User: The target is the 26S proteasome regulatory subunit Rpn6 N-terminal domain-containing protein, from Boreoeutheria.

Target sequence: MAAAAVVEFQREASIDILHSIVKRDIQENDEEAVQVKEQSILELGSLLAKTGQAAELGGLLKYVRPFLNSISKAKAARLVRSLLDLFLDMEAATGQEVELCLDGEIA

Starting nanobody, numbered sequentially: QVQLQESGGGLVQAGGSLRLSCAASGSILRIAAMGWYRQAPGKEREFVATISNNGRTLYADSVKGRFTISRDNAKNTVYLQMNSLKPEDTAVYYCAVMKLLRYGGSDLENYWGQGTQVTVSS

The predicted pose of the binder on its target:
Amino acid sequence: MAAAAVVEFQREASIDILHSIVKRDIQENDEEAVQVKEQSILELGSLLAKTGQAAELGGLLKYVRPFLNSISKAKAARLVRSLLDLFLDMEAATGQEVELCLDGEIA
Amino acid sequence: QVQLQESGGGLVQAGGSLRLSCAASGSILRIAAMGWYRQAPGKEREFVATISNNGRTLYADSVKGRFTISRDNAKNTVYLQMNSLKPEDTAVYYCAVMKLLRYGGSDLENYWGQGTQVTVSS
């Protein structure tokens, strides 16, 4: 049966469309566009973690930094924490990196 | 939400060709892939072909080499060129659109067309 091949294709296609949504330029005063982008970042992060794409997940963390300036500090902190949790969970399965950047910051 | 308009089915002799079209409109932002399934009488609906937003394709083994899926990005339209048709290809062909849900992963075929009959005579 081709069910497994279809599922794999769909996973790849989902990552591709989420990537395109995350990379779209948006108006910062457009609250709906901001919410869509925030949700898409989390969805993309989750899929990258599930598929073991550590480099791409790390790249997502870097890519979203400018976006954090367009949302409240509380939302930014939750978004960063969610992405870091995904990264750490994936890292536990593949290897380990040092947490020096979290030592002097918010827990 | 998403609206699908299919066309191109019909009656054709074995060895002939048909081209199916399916245009998507409405809420199209989160469409990740478009494709085709088919269902013959008394059988389960089966996968035929799909194409992603960035052009990747997947075909069922039974149609590989005979069917070609393509898309027109500007029109959000998918085409299925069916060549060397056989009586076994007789079925209702359904346009299928995979759209990401707001909270979700990749659900298979969130939206279906009404179907178009393809009949291949001997």

Advisor: All structures and outcomes here are predictions from modelled interfaces, not measurements.

User: What happens with leucine in place of the binder's Met98, a CDR3 residue resting on target Gln10?

Advisor: Predicted binding is essentially unchanged, so the starting design remains the parent sequence. Leucine keeps the contact, and binder Lys99 and Leu101 also reach target Gln10. The two similarly sized hydrophobic side chains seem interchangeable here.

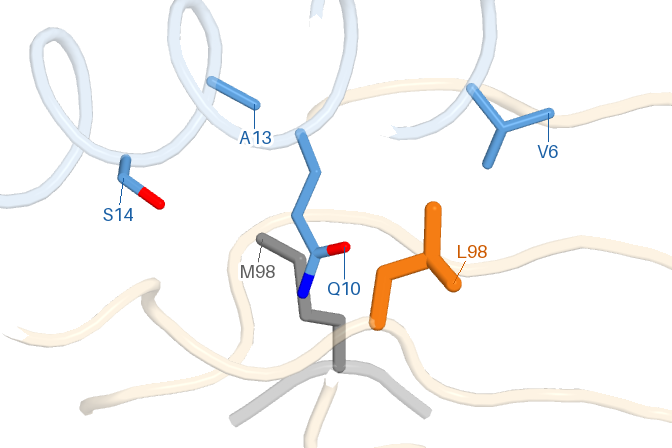
Leucine (orange) in place of Met98 (gray), with target Val6, Gln10, Ala13 and Ser14 (blue). Throughout, dashed lines are the polar contacts of just the one model drawn; a bond that most other predictions lack is treated as absent in the text.

User: What about tyrosine in place of Leu29 in CDR1, with lysine in place of Leu100 and serine in place of Gly105 in CDR3? Leu29 grazes target Ile17 and Arg24, Leu100 lies against target Ser14 and Leu18, and Gly105 has no stable contact.

Advisor: This candidate ranks better and becomes the parent sequence. Tyr29 lies against target Glu32, Ala33 and Val36, with a hydrogen bond to Asp30 and a backbone one to Arg24. Lys100 keeps leucine's contacts and adds target Ile17, while Ser105 stays free. Tyrosine's wider reach may explain the gain, but no substitution is isolated.

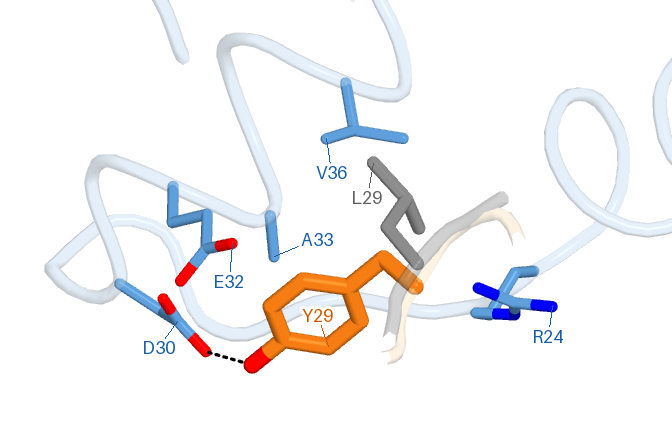
Tyrosine in place of Leu29, the old binder overlaid on the new pose, with target Arg24, Asp30, Glu32 and Val36.

User: And lysine in place of Asn54, which hydrogen-bonds from CDR2 to target Asp16?

Advisor: Predicted binding is much weaker, and no reliable pose emerges. Although lysine complements aspartate's charge, this spot may need a short polar side chain.

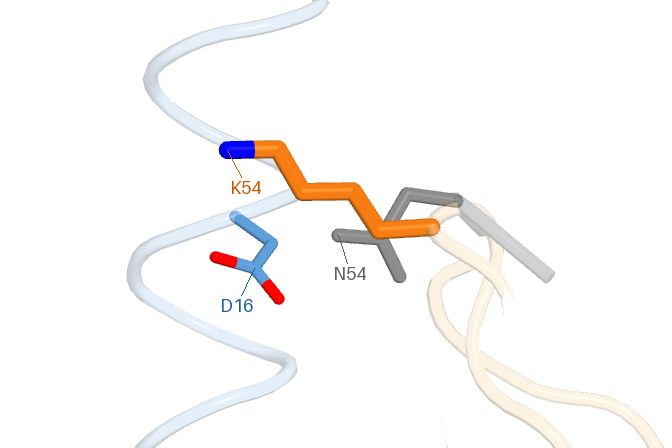
Lysine in place of Asn54, with target Asp16.

User: How does histidine in place of Tyr29 fare, given tyrosine's contacts with target Arg24, Asp30, Glu32, Ala33 and Val36?

Advisor: It ranks far worse, and the binder cannot be placed with confidence. The smaller, more polar ring probably covers that patch poorly.

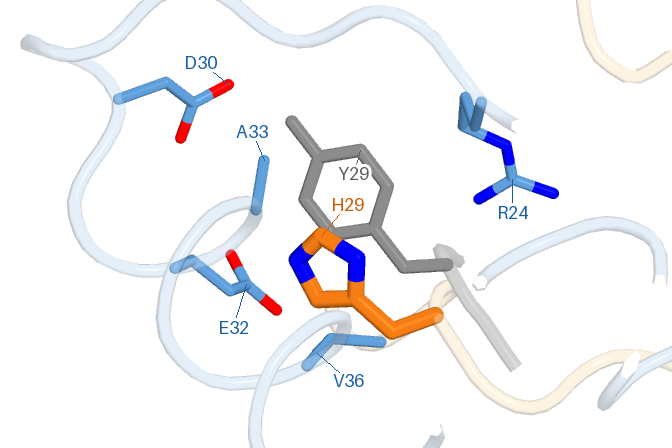
Histidine in place of Tyr29, overlaid on the earlier pose, with target Arg24, Asp30, Glu32 and Val36.

User: And phenylalanine in place of Tyr29, facing the same patch?

Advisor: Predicted binding is reduced. The pose shifts, Phe29 only brushes target Ile17 and Ile21, and binder Asn53 loses its hydrogen bond to target Ser20. Phenylalanine lacks only the hydroxyl, suggesting that this group helps seat the ring.

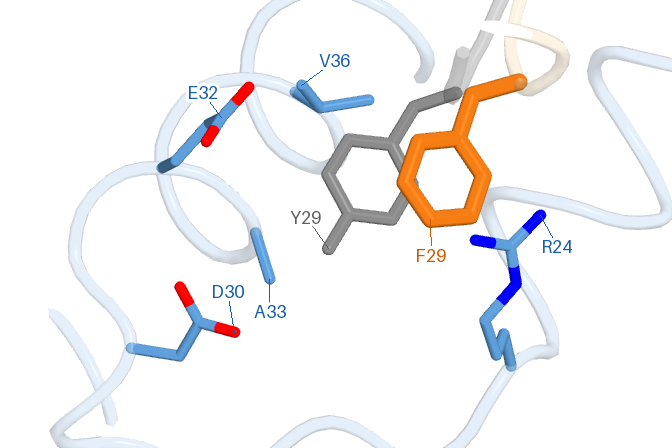
Phenylalanine in place of Tyr29, with target Arg24, Asp30, Glu32 and Val36.

User: In CDR2, Asn53 touches target Ile17 and hydrogen-bonds to Ser20. What does serine in its place do?

Advisor: The candidate is expected to be a much weaker binder, with no dependable pose. Serine may be too short to serve both contacts.

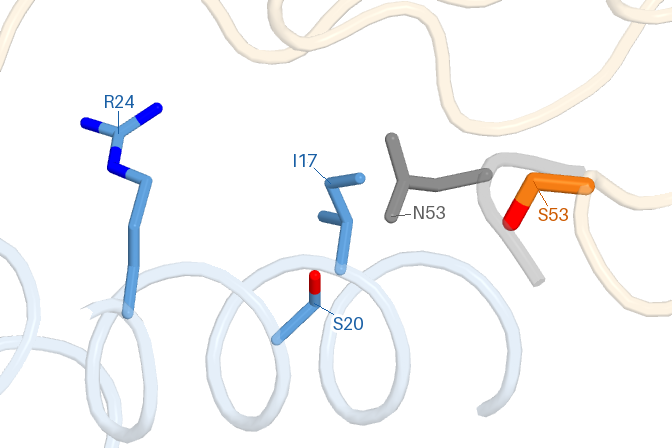
Serine in place of Asn53, with target Ile17, Ser20 and Arg24.

User: What about isoleucine in place of Tyr29 and phenylalanine in place of Leu108? Tyrosine holds the patch around target Glu32, and Leu108 in CDR3 meets target Gln10 and Ser14.

Advisor: The pair ranks far worse and leaves the pose uncertain. Losing tyrosine's ring and hydroxyl could be enough, though added bulk at binder position 108 may contribute.

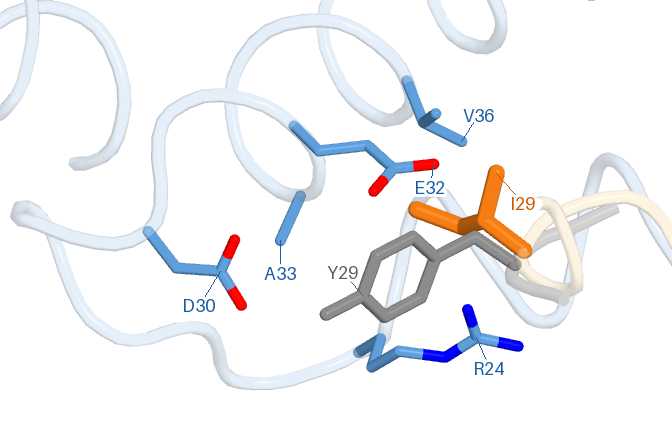
Isoleucine in place of Tyr29, overlaid on the earlier pose, with target Arg24, Asp30, Glu32 and Val36.

User: Arg30 in CDR1 now only skims target Ile17, Ile21, Val36, Gln39, Ser40 and Glu43. What if isoleucine takes its place?

Advisor: The modelled interface improves, and Ile30 joins the parent sequence. It lightly touches target Ile17 and Val36, while binder Ala33 and Met98 gain contact with target Phe9. Binder Tyr29 loses its hydrogen bonds, so these appear dispensable. A compact hydrophobe plausibly suits this partly nonpolar surface better than an arginine whose initial salt bridge to target Glu43 is already gone.

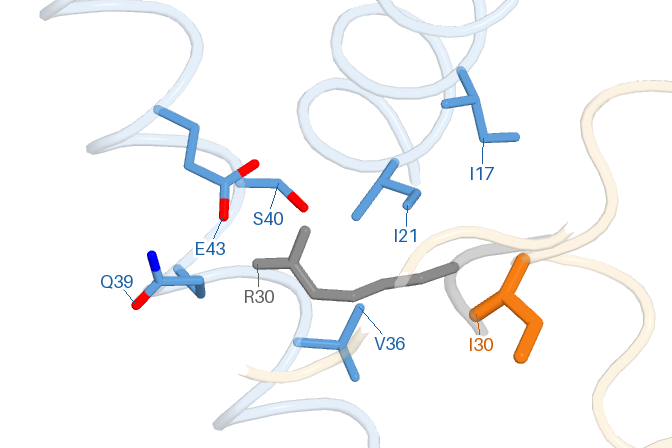
Isoleucine in place of Arg30, with target Ile17, Ile21, Val36 and Glu43.

User: Also in CDR1, what about phenylalanine in place of Ile31 and isoleucine in place of Ala33? Ile31 grazes target Ile17, and Ala33 sits against target Phe9.

Advisor: Predicted binding is greatly reduced, with no trustworthy pose. Both side chains grow, so crowding is plausible at either position.

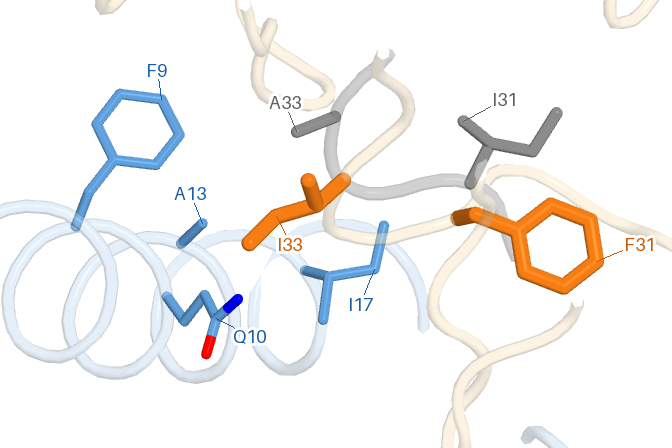
Phenylalanine in place of Ile31 and isoleucine in place of Ala33, with target Phe9, Ala13 and Ile17.

User: And arginine in place of Met34, a CDR1 residue without a lasting target contact?

Advisor: It ranks about the same, so methionine stays. Arginine also makes no steady contact, which may explain the tolerance. Elsewhere, binder Phe47 reaches target Met1, and binder Arg102 loses a salt bridge to target Glu32.

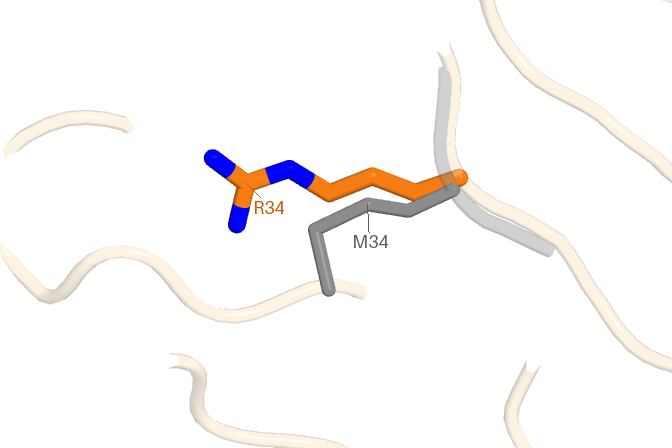
Arginine in place of Met34, with no target residue near enough to draw.

User: Lys99 in CDR3 likewise has no regular partner on the target. How does alanine in its place fare?

Advisor: Predicted binding is stronger, and Ala99 is carried forward. It has no stable contact either, but binder Tyr29 now meets target Ile21 and hydrogen-bonds to Arg24, and binder Ile30 settles onto target Ile17. The effect seems indirect, perhaps through loop shape.

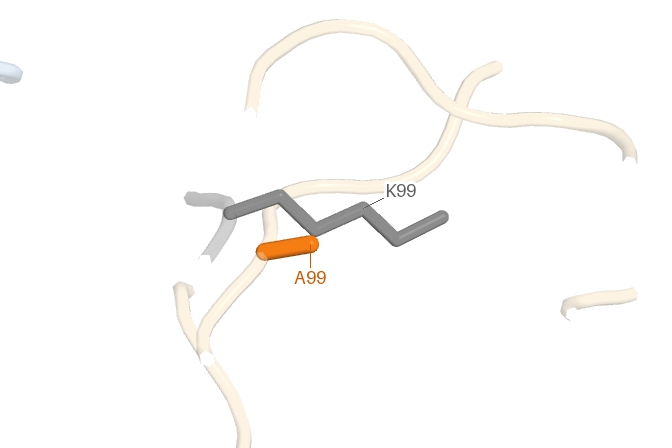
Alanine in place of Lys99, with no target residue near enough to draw.

User: In CDR2, what about lysine in place of Arg56 and valine in place of Leu58? Arg56 leans on target Phe9 and forms a salt bridge with Glu12, while Leu58 covers target Ala5, Val6 and Phe9.

Advisor: The modelled interface deteriorates sharply. Lys56 keeps only the salt bridge, and Val58 reaches only target Phe9. Lost packing is the likely cost, though the substitutions cannot be separated.

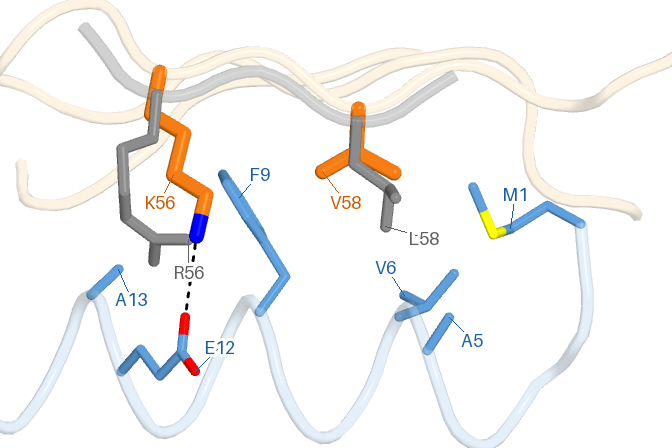
Lysine in place of Arg56 and valine in place of Leu58, with target Ala5, Val6, Phe9 and Glu12.

User: And tryptophan in place of Ala32, which sits in CDR1 against target Ile17?

Advisor: That candidate ranks far worse and has no convincing pose. The large indole probably cannot fit where a methyl group meets the target helix.

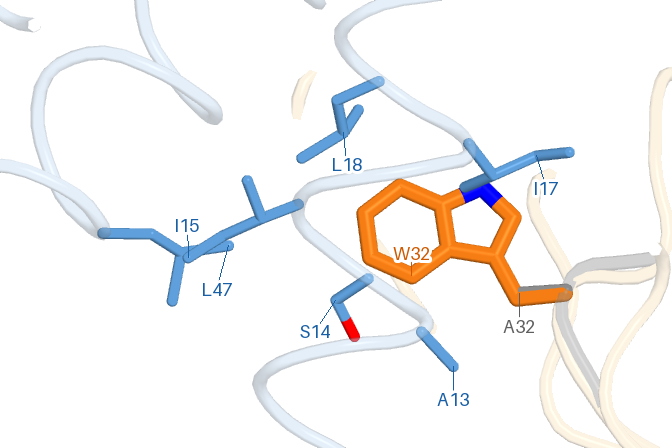
Tryptophan in place of Ala32, overlaid on the earlier pose, with target Ala13, Ser14, Ile17 and Leu18.

User: What about arginine in place of both Tyr29 and Lys100? Tyr29 touches target Ile21 and Val36 and hydrogen-bonds to Arg24. Lys100 now meets target Ile21 and forms a salt bridge with Glu43.

Advisor: Predicted binding is far weaker. Arg29 retains only target Val36, while Arg100 keeps the salt bridge but trades target Ile21 for Gln39 and Ser40. Binder Ala32 and Leu108 both leave target Ile17, so poorer hydrophobic coverage, from either substitution, may be responsible.

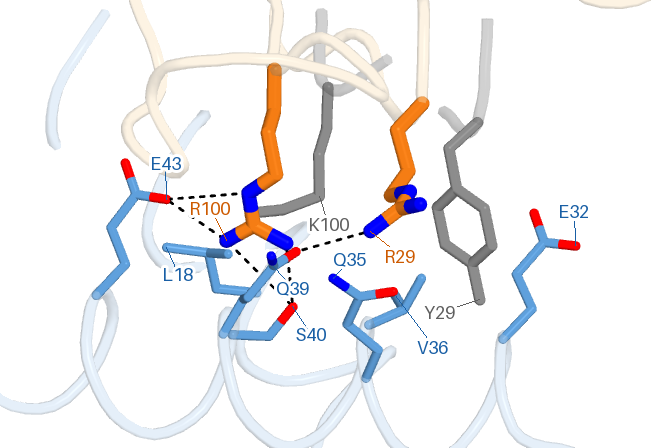
Arginine in place of Tyr29 and Lys100, with target Val36, Gln39, Ser40 and Glu43.

User: In CDR3, Tyr103 brushes target Glu32, and Gly104 skims target Gln35 and Gln39. What does proline in place of each do?

Advisor: This is expected to be a stronger binder, and both prolines enter the parent sequence. Pro103 nestles against target Glu32, Gln35 and Val36, while Pro104 has no steady contact. Binder Tyr29 and Arg102 also reach target Glu32. Together, the prolines may stiffen the loop in a shape that fits this helix.

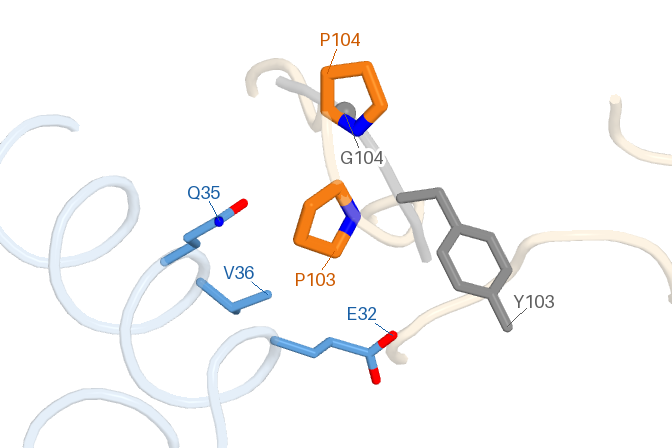
Proline in place of Tyr103 and Gly104, with target Glu32, Gln35 and Val36.

User: What about threonine in place of Ala33, glycine in place of Pro103 and leucine in place of Ser106? Pro103 has those helix contacts, Ala33 grazes target Phe9 and Ala13, and Ser106 in CDR3 grazes target Gln39 and Glu43.

Advisor: The combination ranks much worse. Thr33 meets target Phe9, Leu106 meets target Gln39, and Gly103 makes just a backbone hydrogen bond to target Glu32. Binder Lys100 loses target Ile21 and Glu43. A looser CDR3 is one possible cause, but any of the substitutions could matter.

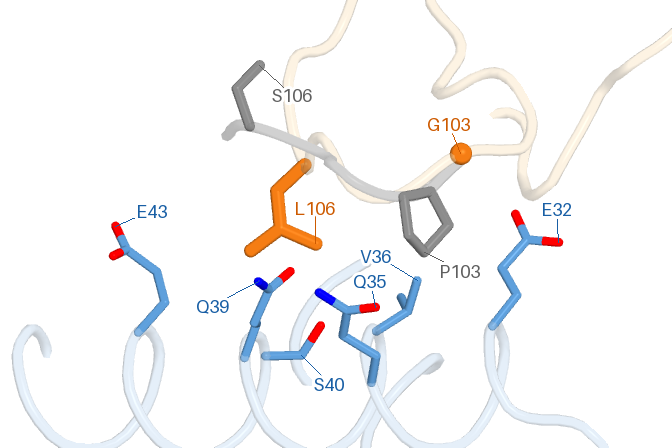
Glycine in place of Pro103 and leucine in place of Ser106, with target Glu32, Val36, Gln39 and Glu43.

User: And phenylalanine in place of Leu58, over target Ala5, Val6 and Phe9?

Advisor: Predicted binding is sharply reduced. The ring keeps the same partners, so local contacts do not explain it. Farther away, binder Tyr29 and Arg102 lose target Glu32, and binder Pro103 loses target Gln35, hinting that the extra bulk tilts the binder.

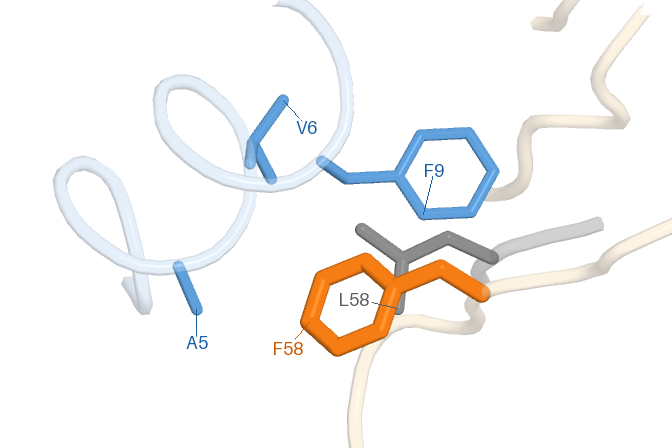
Phenylalanine in place of Leu58, with target Ala5, Val6 and Phe9.

User: What about phenylalanine in place of Ile30, lysine in place of Ile31 and glutamate in place of Ser105? Ile30 rests on target Ile17, Ile31 brushes it, and Ser105 brushes target Gln39.

Advisor: The modelled interface deteriorates greatly. Phe30 spans target Ile17 and Ile21, while Lys31 and Glu105 remain peripheral. Binder Lys100 loses target Ile21, perhaps displaced by the ring, and glutamate may be unwelcome near an acidic helix. The contacts do not settle the cause.

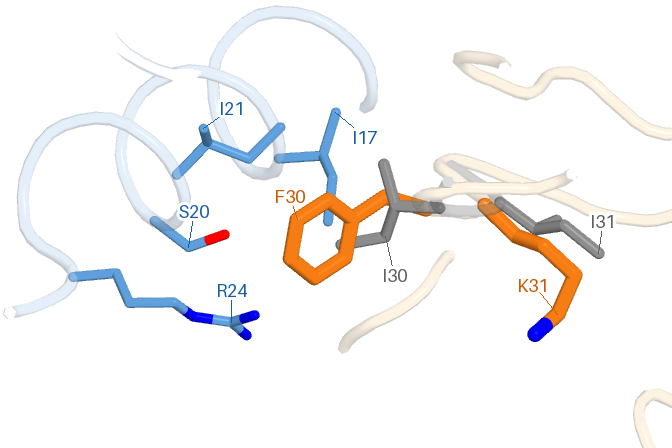
Phenylalanine in place of Ile30 and lysine in place of Ile31, with target Ile17, Ser20, Ile21 and Arg24.

User: And isoleucine in place of Arg56, which lies on target Phe9 and pairs with Glu12?

Advisor: It ranks far worse. Ile56 only skims target Glu12 and Asp16, and binder Tyr29, Lys100 and Arg102 lose contacts too. This position probably needs arginine's reach and charge.

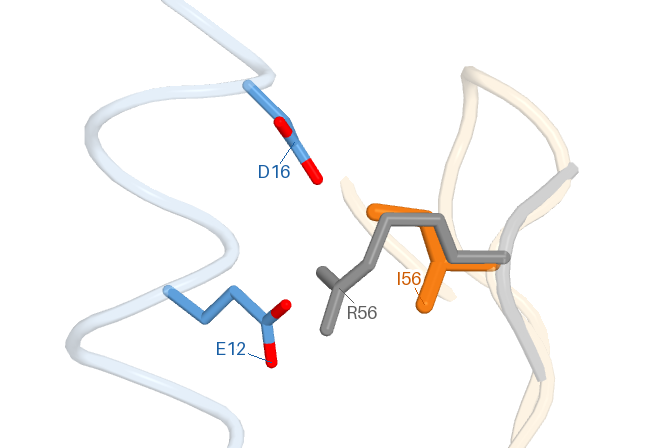
Isoleucine in place of Arg56, the old binder overlaid on the new pose, with target Glu12 and Asp16.

User: Which design comes out best overall?

Advisor: The one carrying Tyr29, Ile30, Ala99, Lys100, Pro103, Pro104 and Ser105. It ranks far better than the start, and its interface is confidently predicted.

Its sequence is: QVQLQESGGGLVQAGGSLRLSCAASGSIYIIAAMGWYRQAPGKEREFVATISNNGRTLYADSVKGRFTISRDNAKNTVYLQMNSLKPEDTAVYYCAVMAKLRPPSSDLENYWGQGTQVTVSS

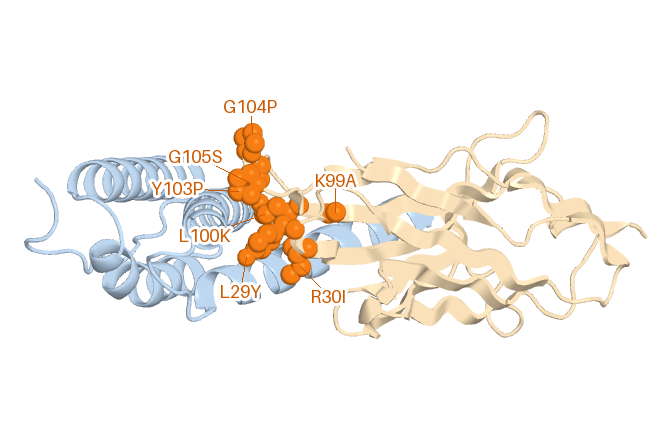
The final complex, with the target pale blue, the binder pale orange and side chains that differ from the start as orange spheres.

User: What does this target want from a binder?

Advisor: The predictions favor snug packing along the target's helices, supported by salt bridges. Binder Phe47, Thr50, Ser52 and a medium-sized Leu58 cover the patch of target Ala5, Val6 and Phe9, while binder Arg56 supplies both packing and a charge for target Glu12. Around target Ile17, they favor a compact hydrophobic Ile30, a small Ala32 and Asn53 on the binder, with a short polar Asn54 alongside.

Near target Glu32 and Val36, the preferred binder residues are Tyr29, with ring and hydroxyl, and the proline pair at 103 and 104. Binder Lys100 links target Ile21 and Glu43, binder Leu108 covers target Ser14, Ile17 and Leu18, and methionine or leucine at binder position 98 suits target Gln10. Away from direct contact, alanine is favored over lysine at binder position 99.

In the binder, the predictions argue against replacing Tyr29, shortening Asn53 or Arg56, putting lysine at 54, or adding aromatic bulk at 32 or 58. Larger residues at 30, 31 and 33 also look unfavorable, though that evidence comes only from combined substitutions.